# Designing a minibinder against SrrA

The target was the transcriptional regulatory protein SrrA from an uncultured Oscillibacter species, possibly a single domain of it.

Target sequence: MMELVSRVRALLRRAGQGAQRRTLSCGAVTLDHDRHEVRVSDQPVSLTLKEYDLLHFLVRNPGMVFTREKLLSDVWGYDYEGGTRTVDVHVQTLRQKLGESAKIIQTVRGVGYRAGEGRT

Starting binder sequence: QNEYEEYSEEELKEMRKDFEKFNKYIAEAEKLSKKGKNKGAIRKLLKKARRALEAFADKLLKGPFNPELIEYFEEMEDKLQEFKKAQ

In silico complex, binder last:
């Protein structure tokens, strides 16, 4: 079966089974997507829906740099008219809430943001 | 440390002015829209509202973390989106 068909199947399998396979990690940050839960060094962190969605989008695509425009479009939606500064504000609140793990969200000057583990 | 800094009274006053300007311009745009509108005047009011929103956001981004002020920022964005969708 083609890889594309397998990926379409995965998108359709969201209830129940997703819980076991929807855990993402970046450094000390763990996201359980089905439970909408975030932990830093195994301690729970309370995020808003948009904070979670932004973090999840970045961590799901590790090492990829996204412009503020791309993040706004993909996380807030194509028809969102609030401006790209909402991305910056949410990165600020995420970094504050992640505390010691704020470093997983990296600013790429002149380009945008990415998720990644820090250097050794 | 970001958590231990606070906004000065002057900064809070300026941010409140930004918030009030935003709401004033949106309210004026809503009134014009209900009257069967002057698209040019509505456009100018939305530009002024967006500039006030951006001034508020700039102060948020330069200042310490403050969840109540972030909620005001989100309220302004929601109002702007709701108005633009209704057009």
């Amino acid at each position: 079966m083609m890889e594309l068909v397998s990926r379409v199947r995965a998108l359709l399998r969201r209830a129940g089974q997703g819980a076991q396979r929807r855990t993402l990690s970046c450094g000390a940050v763990t996201l359980d997507h089905d439970r909408h839960e975030v932990r830093v060094s195994d301690q729970p962190v309370s995020l808003t829906l948009k904070e979670y969605d932004l973090l999840h989008f970045l961590v799901r695509n590790p090492g990829m740099v996204f412009t503020r425009e791309k993040l706004l479009s993909d996380v807030w939606g194509y028809d969102y008219e609030g401006g790209t500064r909402t991305v910056d504000v949410h990165v600020q609140t995420l970094r504050q809430k992640l505390g010691e793990s704020a470093k997983i969200i990296q600013t790429v000057r002149g380009v945008g943001y990415r998720a990644g583990e820090g250097r050794t | 440390q970001n958590e231990y800094e606070e906004y000065s009274e002057e900064e809070l006053k300026e941010m409140r002015k930004d918030f009030e300007k935003f709401n004033k311009y949106i309210a004026e745009a809503e009134k014009l829209s209900k009257k069967g509108k002057n698209k040019g005047a509505i456009r100018k009011l939305l530009k002024k509202a967006r500039r006030a929103l951006e001034a508020f956001a700039d102060k948020l981004l330069k200042g310490p973390f403050n969840p109540e002020l972030i909620e005001y920022f989100e309220e302004m964005e929601d109002k702007l989106q709701e108005f633009k969708k209704a057009q």

All structures and binding changes described here are computed predictions, not experimental observations.

Step 1. The E77D mutation was predicted to boost affinity for the target. In the binder's third helix, Glu77 had hydrogen-bonded to the target's Tyr80 and Thr86. Asp77 gave up Thr86 but kept the bond to Tyr80 and also packed against it, suggesting that the shorter acid fitted more snugly. Nearby, the binder's Glu54 gained a bond to the backbone of target Gly83, while its Arg50 lost one to the backbone of Glu81. The edit was carried forward.

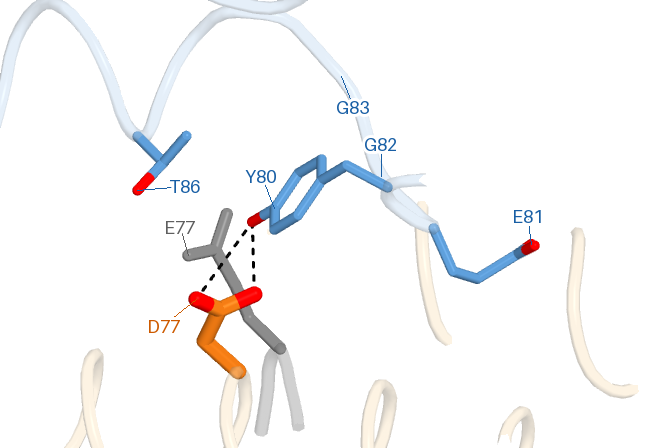
E77D beside target Tyr80, Glu81 and Thr86, with the old side chain gray, the new one orange and target residues blue. Throughout, dashed lines are the polar contacts of just the one model drawn; the description keeps to bonds found in a majority of the models.

Step 2. There was reason to expect that F65M would make binding much weaker. At this binder loop position, methionine packed against the target's Gln92 and Gln96 just as phenylalanine had, so the local contacts did not explain the loss. Farther away, the binder's Glu74 came close to the target's Glu51, and repulsion between the two acids may have contributed. The edit was dropped.

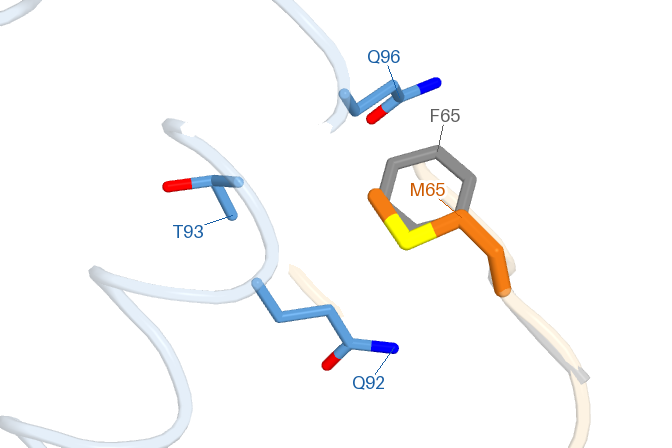
F65M with target Gln92, Thr93 and Gln96.

Step 3. Introducing L61R into the binder sharply lowered its predicted affinity, and no reliable bound structure emerged. Leu61, in the second helix, had rested against the target's Asp88 and Val89. Arginine might in principle pair with the aspartate, but it probably made a poor substitute for a hydrophobic side chain covering the valine. Leu61 stayed.

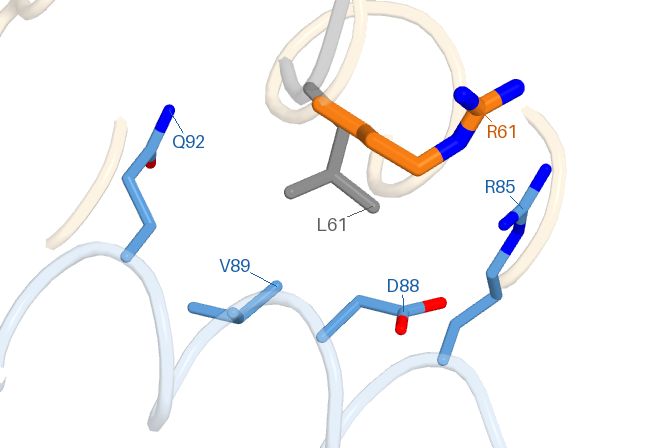
L61R overlaid on the earlier design's pose, with target Arg85, Asp88, Val89 and Gln92.

Step 4. With D58A, E74L, D77E and K84I, the modelled interface was much poorer than that of the best design so far, and the binder could not be placed with confidence. The edits removed Asp58's salt bridge to target Arg85 and Glu74's hydrogen bond to target His90, reversed step 1, and replaced a lysine lying against target Glu81. Losing several polar partners at once was a plausible cause, but no single edit could be blamed. None was kept.

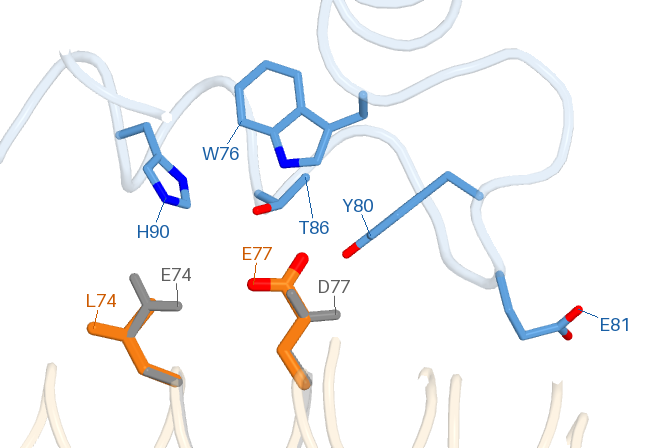
D77E and E74L overlaid on the earlier design's pose, with target Trp76, Tyr80, Thr86 and His90.

Step 5. Together, the F65M, E74H, Q81V and K84F mutations greatly boosted predicted affinity, and the binder shifted on the target. His74 packed against the target's Thr48 and Glu51 and hydrogen-bonded to the latter, putting a possible hydrogen donor where an acid had been. Positions 81 and 84, also in the third helix, left target Glu81: Val81 met Lys50 and Phe84 met Tyr78. Glu81 instead formed a salt bridge with the binder's Lys47, and the binder's Arg50 reached Tyr78 and the Asp79 backbone, while Asp77 lost Tyr80.

Met65 only grazed the target. Its different fate from step 2 might reflect the new pose or the removal of Glu74, but the edits' contributions could not be separated. All four were carried forward.

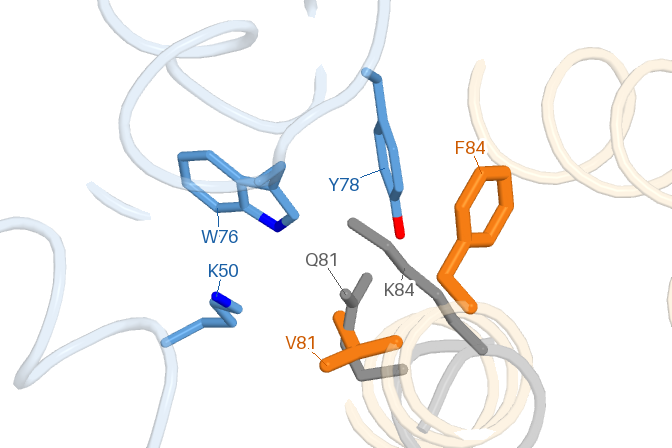
Q81V and K84F with target Lys50, Trp76 and Tyr78, the old binder overlaid on the new pose.

Step 6. There was reason to expect that L53N would weaken binding. Leu53, in the second helix, had only brushed target Thr86, and asparagine made no lasting contact. The binder's Asp77 gained a hydrogen bond to Thr86, but Glu54 lost its bonds to that residue and His74 lost its bond to target Glu51. Leucine may have supported the helix packing that positioned these neighbors. It was retained.

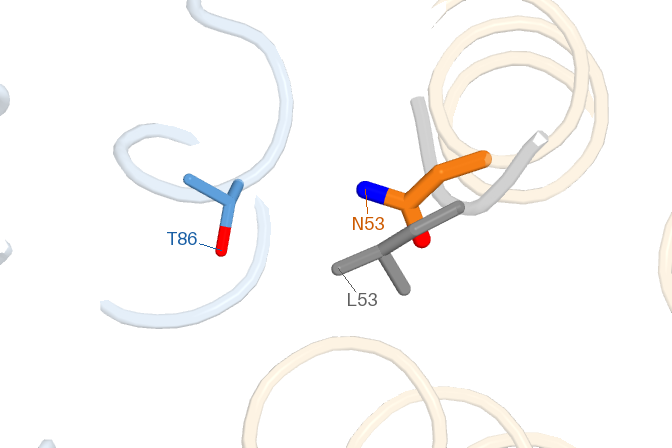
L53N beside target Thr86.

Step 7. Introducing K47V, L61M, F73P and D77V greatly lowered predicted affinity and left the binding mode uncertain. Valines could replace neither Lys47's salt bridge to target Glu81 nor Asp77's hydrogen bonds to target Trp76 and His90. Leu61 and Phe73 had both covered target Val89, and proline, lacking a backbone amide hydrogen, probably also disturbed the third helix. Any of these could have mattered, and the set was discarded.

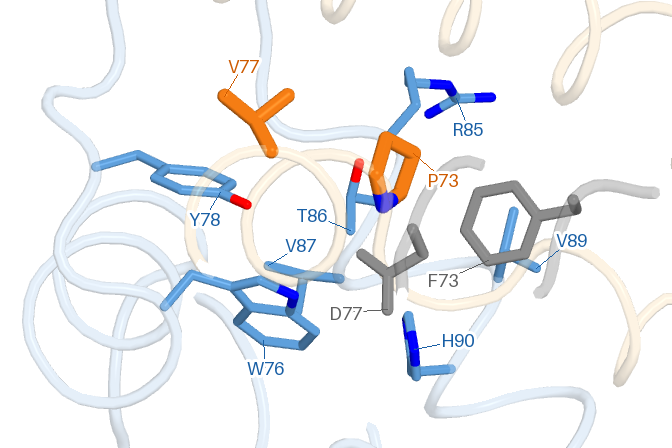
D77V and F73P overlaid on the earlier design's pose, with target Trp76, Thr86, Val89 and His90.

Step 8. The interface computed for K44R with R50A was better than that of the best design so far. Both sites lay in the second helix, and position 44 made no persistent target contact before or after. Arg50 had packed on target Tyr78 and bonded to the backbones of Asp79 and Gly83, whereas Ala50 just touched Gly82.

Removing that bulk may have let the neighbors settle: the binder's Arg43 gained a salt bridge to target Glu81, and Asp77 bonded to Tyr80 and Thr86. Glu54 lost its packing on Thr84 and its bonds to Thr86, so those bonds were apparently not essential. Neither edit was tested alone, and both were carried forward.

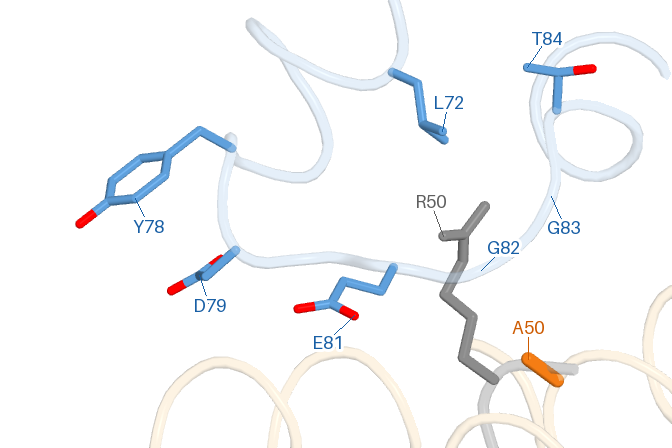
R50A with target Tyr78, Asp79, Glu81, Gly82 and Gly83.

Step 9. The K47R mutation was predicted to leave affinity about the same. Arginine preserved the salt bridge to target Glu81, though not lysine's packing against it, suggesting that the charge mattered more than the shape. Lys47 stayed.

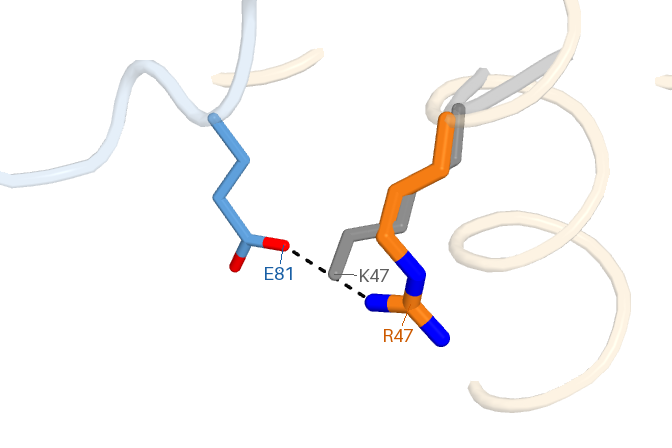
K47R facing target Glu81.

Step 10. P64N with I70V was expected to make binding neither stronger nor weaker. Loop position 64 skimmed target Gln96 with either residue, and the smaller Val70, in the third helix, still packed on target Thr93. The binder's Met65 gained contact with Gln96, while Phe73 lost contact with His90 and Glu54 lost a bond to the Thr84 backbone. These changes seemed to balance, and neither edit was adopted.

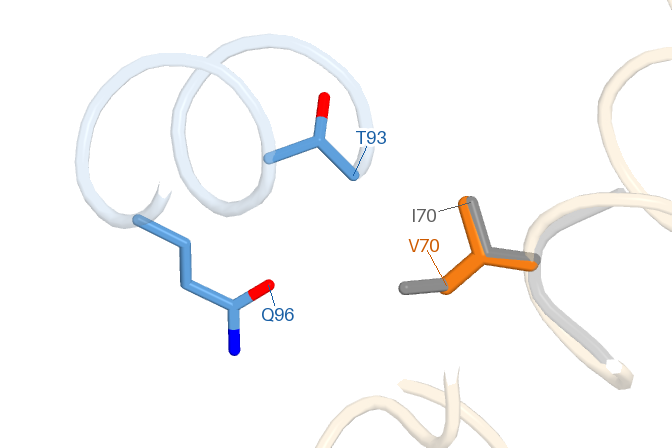
I70V with target Thr93 and Gln96.

Step 11. Introducing V81L kept predicted affinity roughly level. Leucine reached target Trp76 as well as Tyr80, which valine already touched. The binder's Leu80 and Met65 also gained packing, but Phe73 lost target His90. Extra hydrophobic contact thus brought no clear benefit, and Val81 remained.

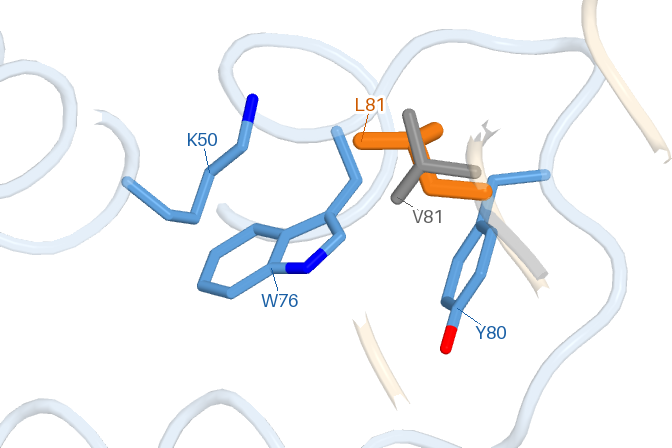
V81L with target Lys50, Trp76 and Tyr80.

Step 12. With D58V and L60F, the modelled interface was worse than that of the best design so far. In the second helix, Val58 merely packed on target Arg85, where aspartate had formed a salt bridge. Phe60 kept leucine's contact with target Val89 and added Thr93, but the binder's Glu54 lost its bonds to the backbones of Thr84 and Arg85. The added packing probably failed to repay the polar losses, although neither edit was isolated. Both were dropped.

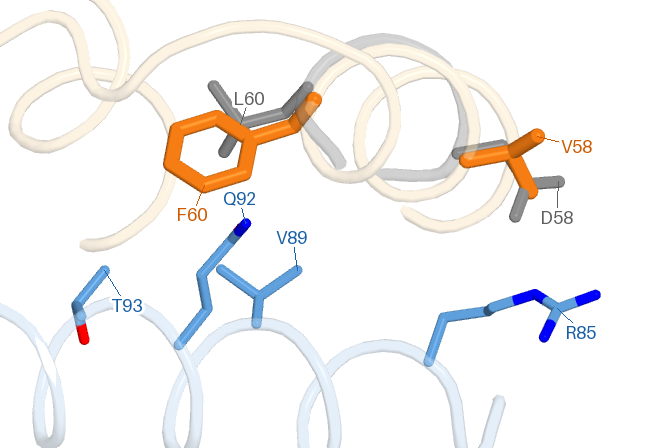
L60F and D58V with target Arg85, Val89, Gln92 and Thr93.

Step 13. The K17A mutation had little effect on predicted affinity. Neither side chain at this first-helix position engaged the target, so removing the charge disturbed no partner there. The edit was not kept.

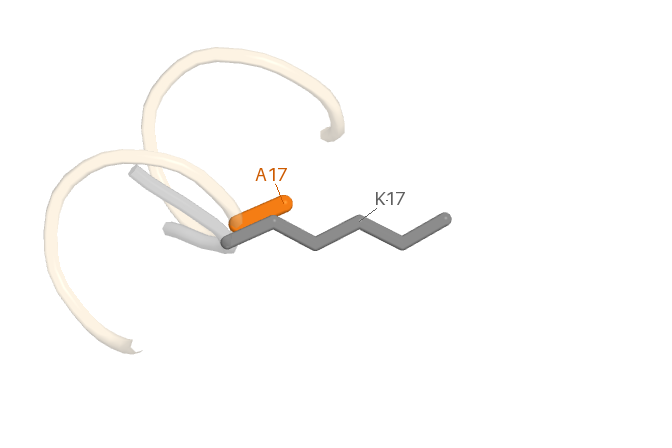
K17A, with no target residue close enough to draw.

Step 14. A27S was expected to leave binding strength essentially unchanged. This site also lay in the first helix, away from the target, and serine's hydroxyl found no partner across the interface. Ala27 remained.

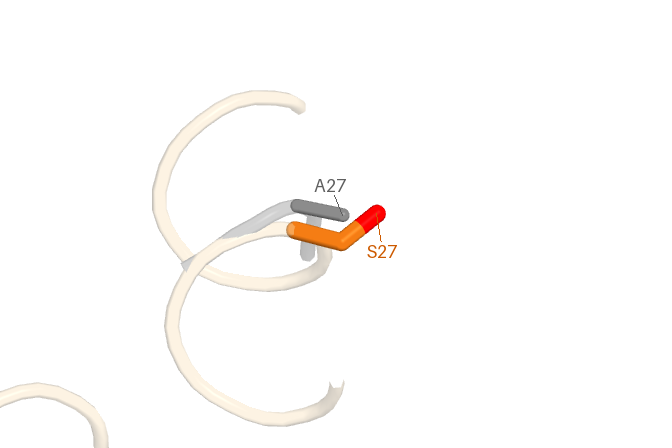
A27S, with no target residue near enough to show.

Step 15. Introducing K47Y, A57L, F84T and K85E lowered predicted affinity substantially. Tyr47 barely reached target Glu81, forfeiting the salt bridge. Phe84 had by now been lying across target Asp79, Tyr80 and Glu81, and threonine retained only Asp79. Glu85 lost lysine's faint contact with Asp79 and added negative charge near this acidic loop. Leu57 packed more fully than alanine, against target Arg85, Thr86 and Val89, yet the binder's Glu54 and His74 each lost a contact. A weaker hold on the loop was one plausible explanation, and the set was rejected.

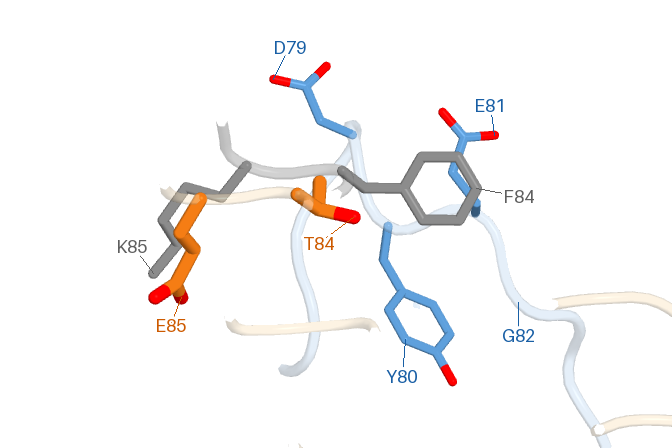
F84T and K85E with target Asp79, Tyr80, Glu81 and Gly82.

Step 16. The interface predicted for D58A, F73D, D77G and L80T was far worse than that of the best design so far, with no trustworthy placement of the binder. Ala58 could not salt-bridge to target Arg85, and Asp73 put a charge where a ring had covered target Thr86, Val89 and His90. Gly77 had no side chain to bond with Trp76, Tyr80 or Thr86 and may have loosened the helix. Leu80 had only grazed target Tyr80, so its replacement perhaps mattered least. None was retained.

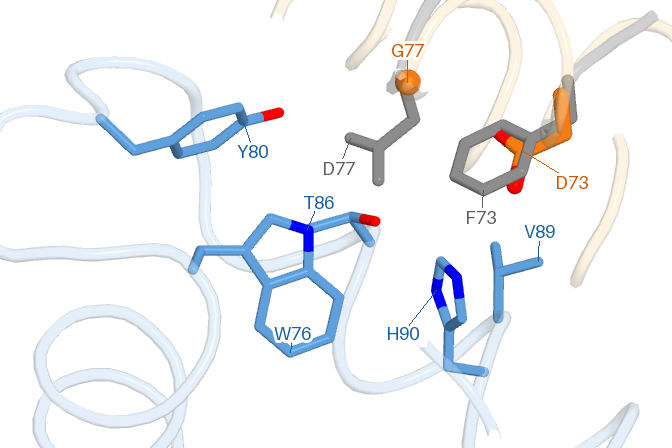
F73D and D77G overlaid on the earlier design's pose, with target Trp76, Tyr80, Thr86, Val89 and His90.

Step 17. The S8T and K47R mutations together left predicted affinity much as it was. Loop position 8 made no stable target contact with either residue, and Arg47 again kept the salt bridge to target Glu81, in line with step 9. Neither was adopted.

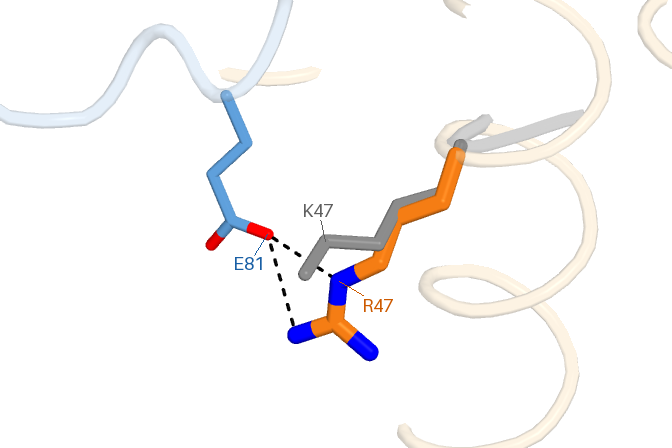
K47R beside target Glu81.

The best design overall was that of step 8, carrying K44R, R50A, F65M, E74H, E77D, Q81V and K84F. Its interface was modelled with confidence, and it was predicted to bind far better than the starting design.

Final sequence: QNEYEEYSEEELKEMRKDFEKFNKYIAEAEKLSKKGKNKGAIRRLLKKAARALEAFADKLLKGPMNPELIEYFHEMDDKLVEFFKAQ

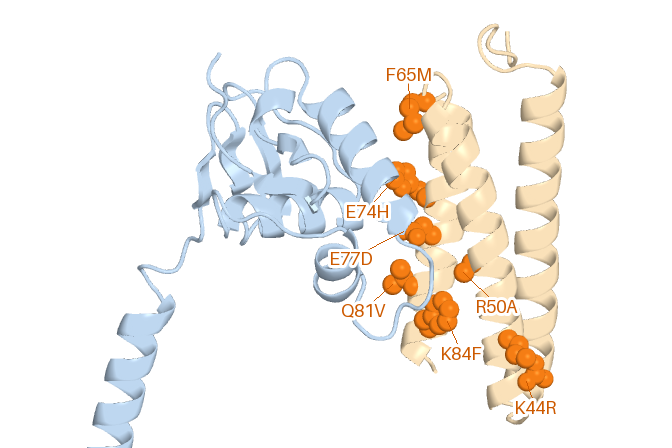
The whole final complex, with the target pale blue, the binder pale orange and side chains that differ from the start as orange spheres.

For this target, the predictions favored a hydrophobic center: binder Leu60, Leu61 and Phe73 around target Val89, with isoleucine or valine at position 70 against Thr93. Around it, they favored matched polar partners. Binder Arg43 and lysine or arginine at 47 paired with target Glu81, Asp58 paired with Arg85, and Glu54 bonded to the Thr84 and Arg85 backbones. Asp77 bonded to Trp76, Tyr80 and Thr86, and His74 to Glu51. Phe84 and valine or leucine at 81 covered the target's Tyr80 loop, with a small residue at binder position 50 nearby.

The predictions disfavored arginine at 61, asparagine at 53, and methionine at 65 without its companion edits. On the less certain evidence of combined edits, they also argued against losing the charges at 47, 58 and 77, removing the rings at 73 and 84, or placing proline or glycine in the third helix.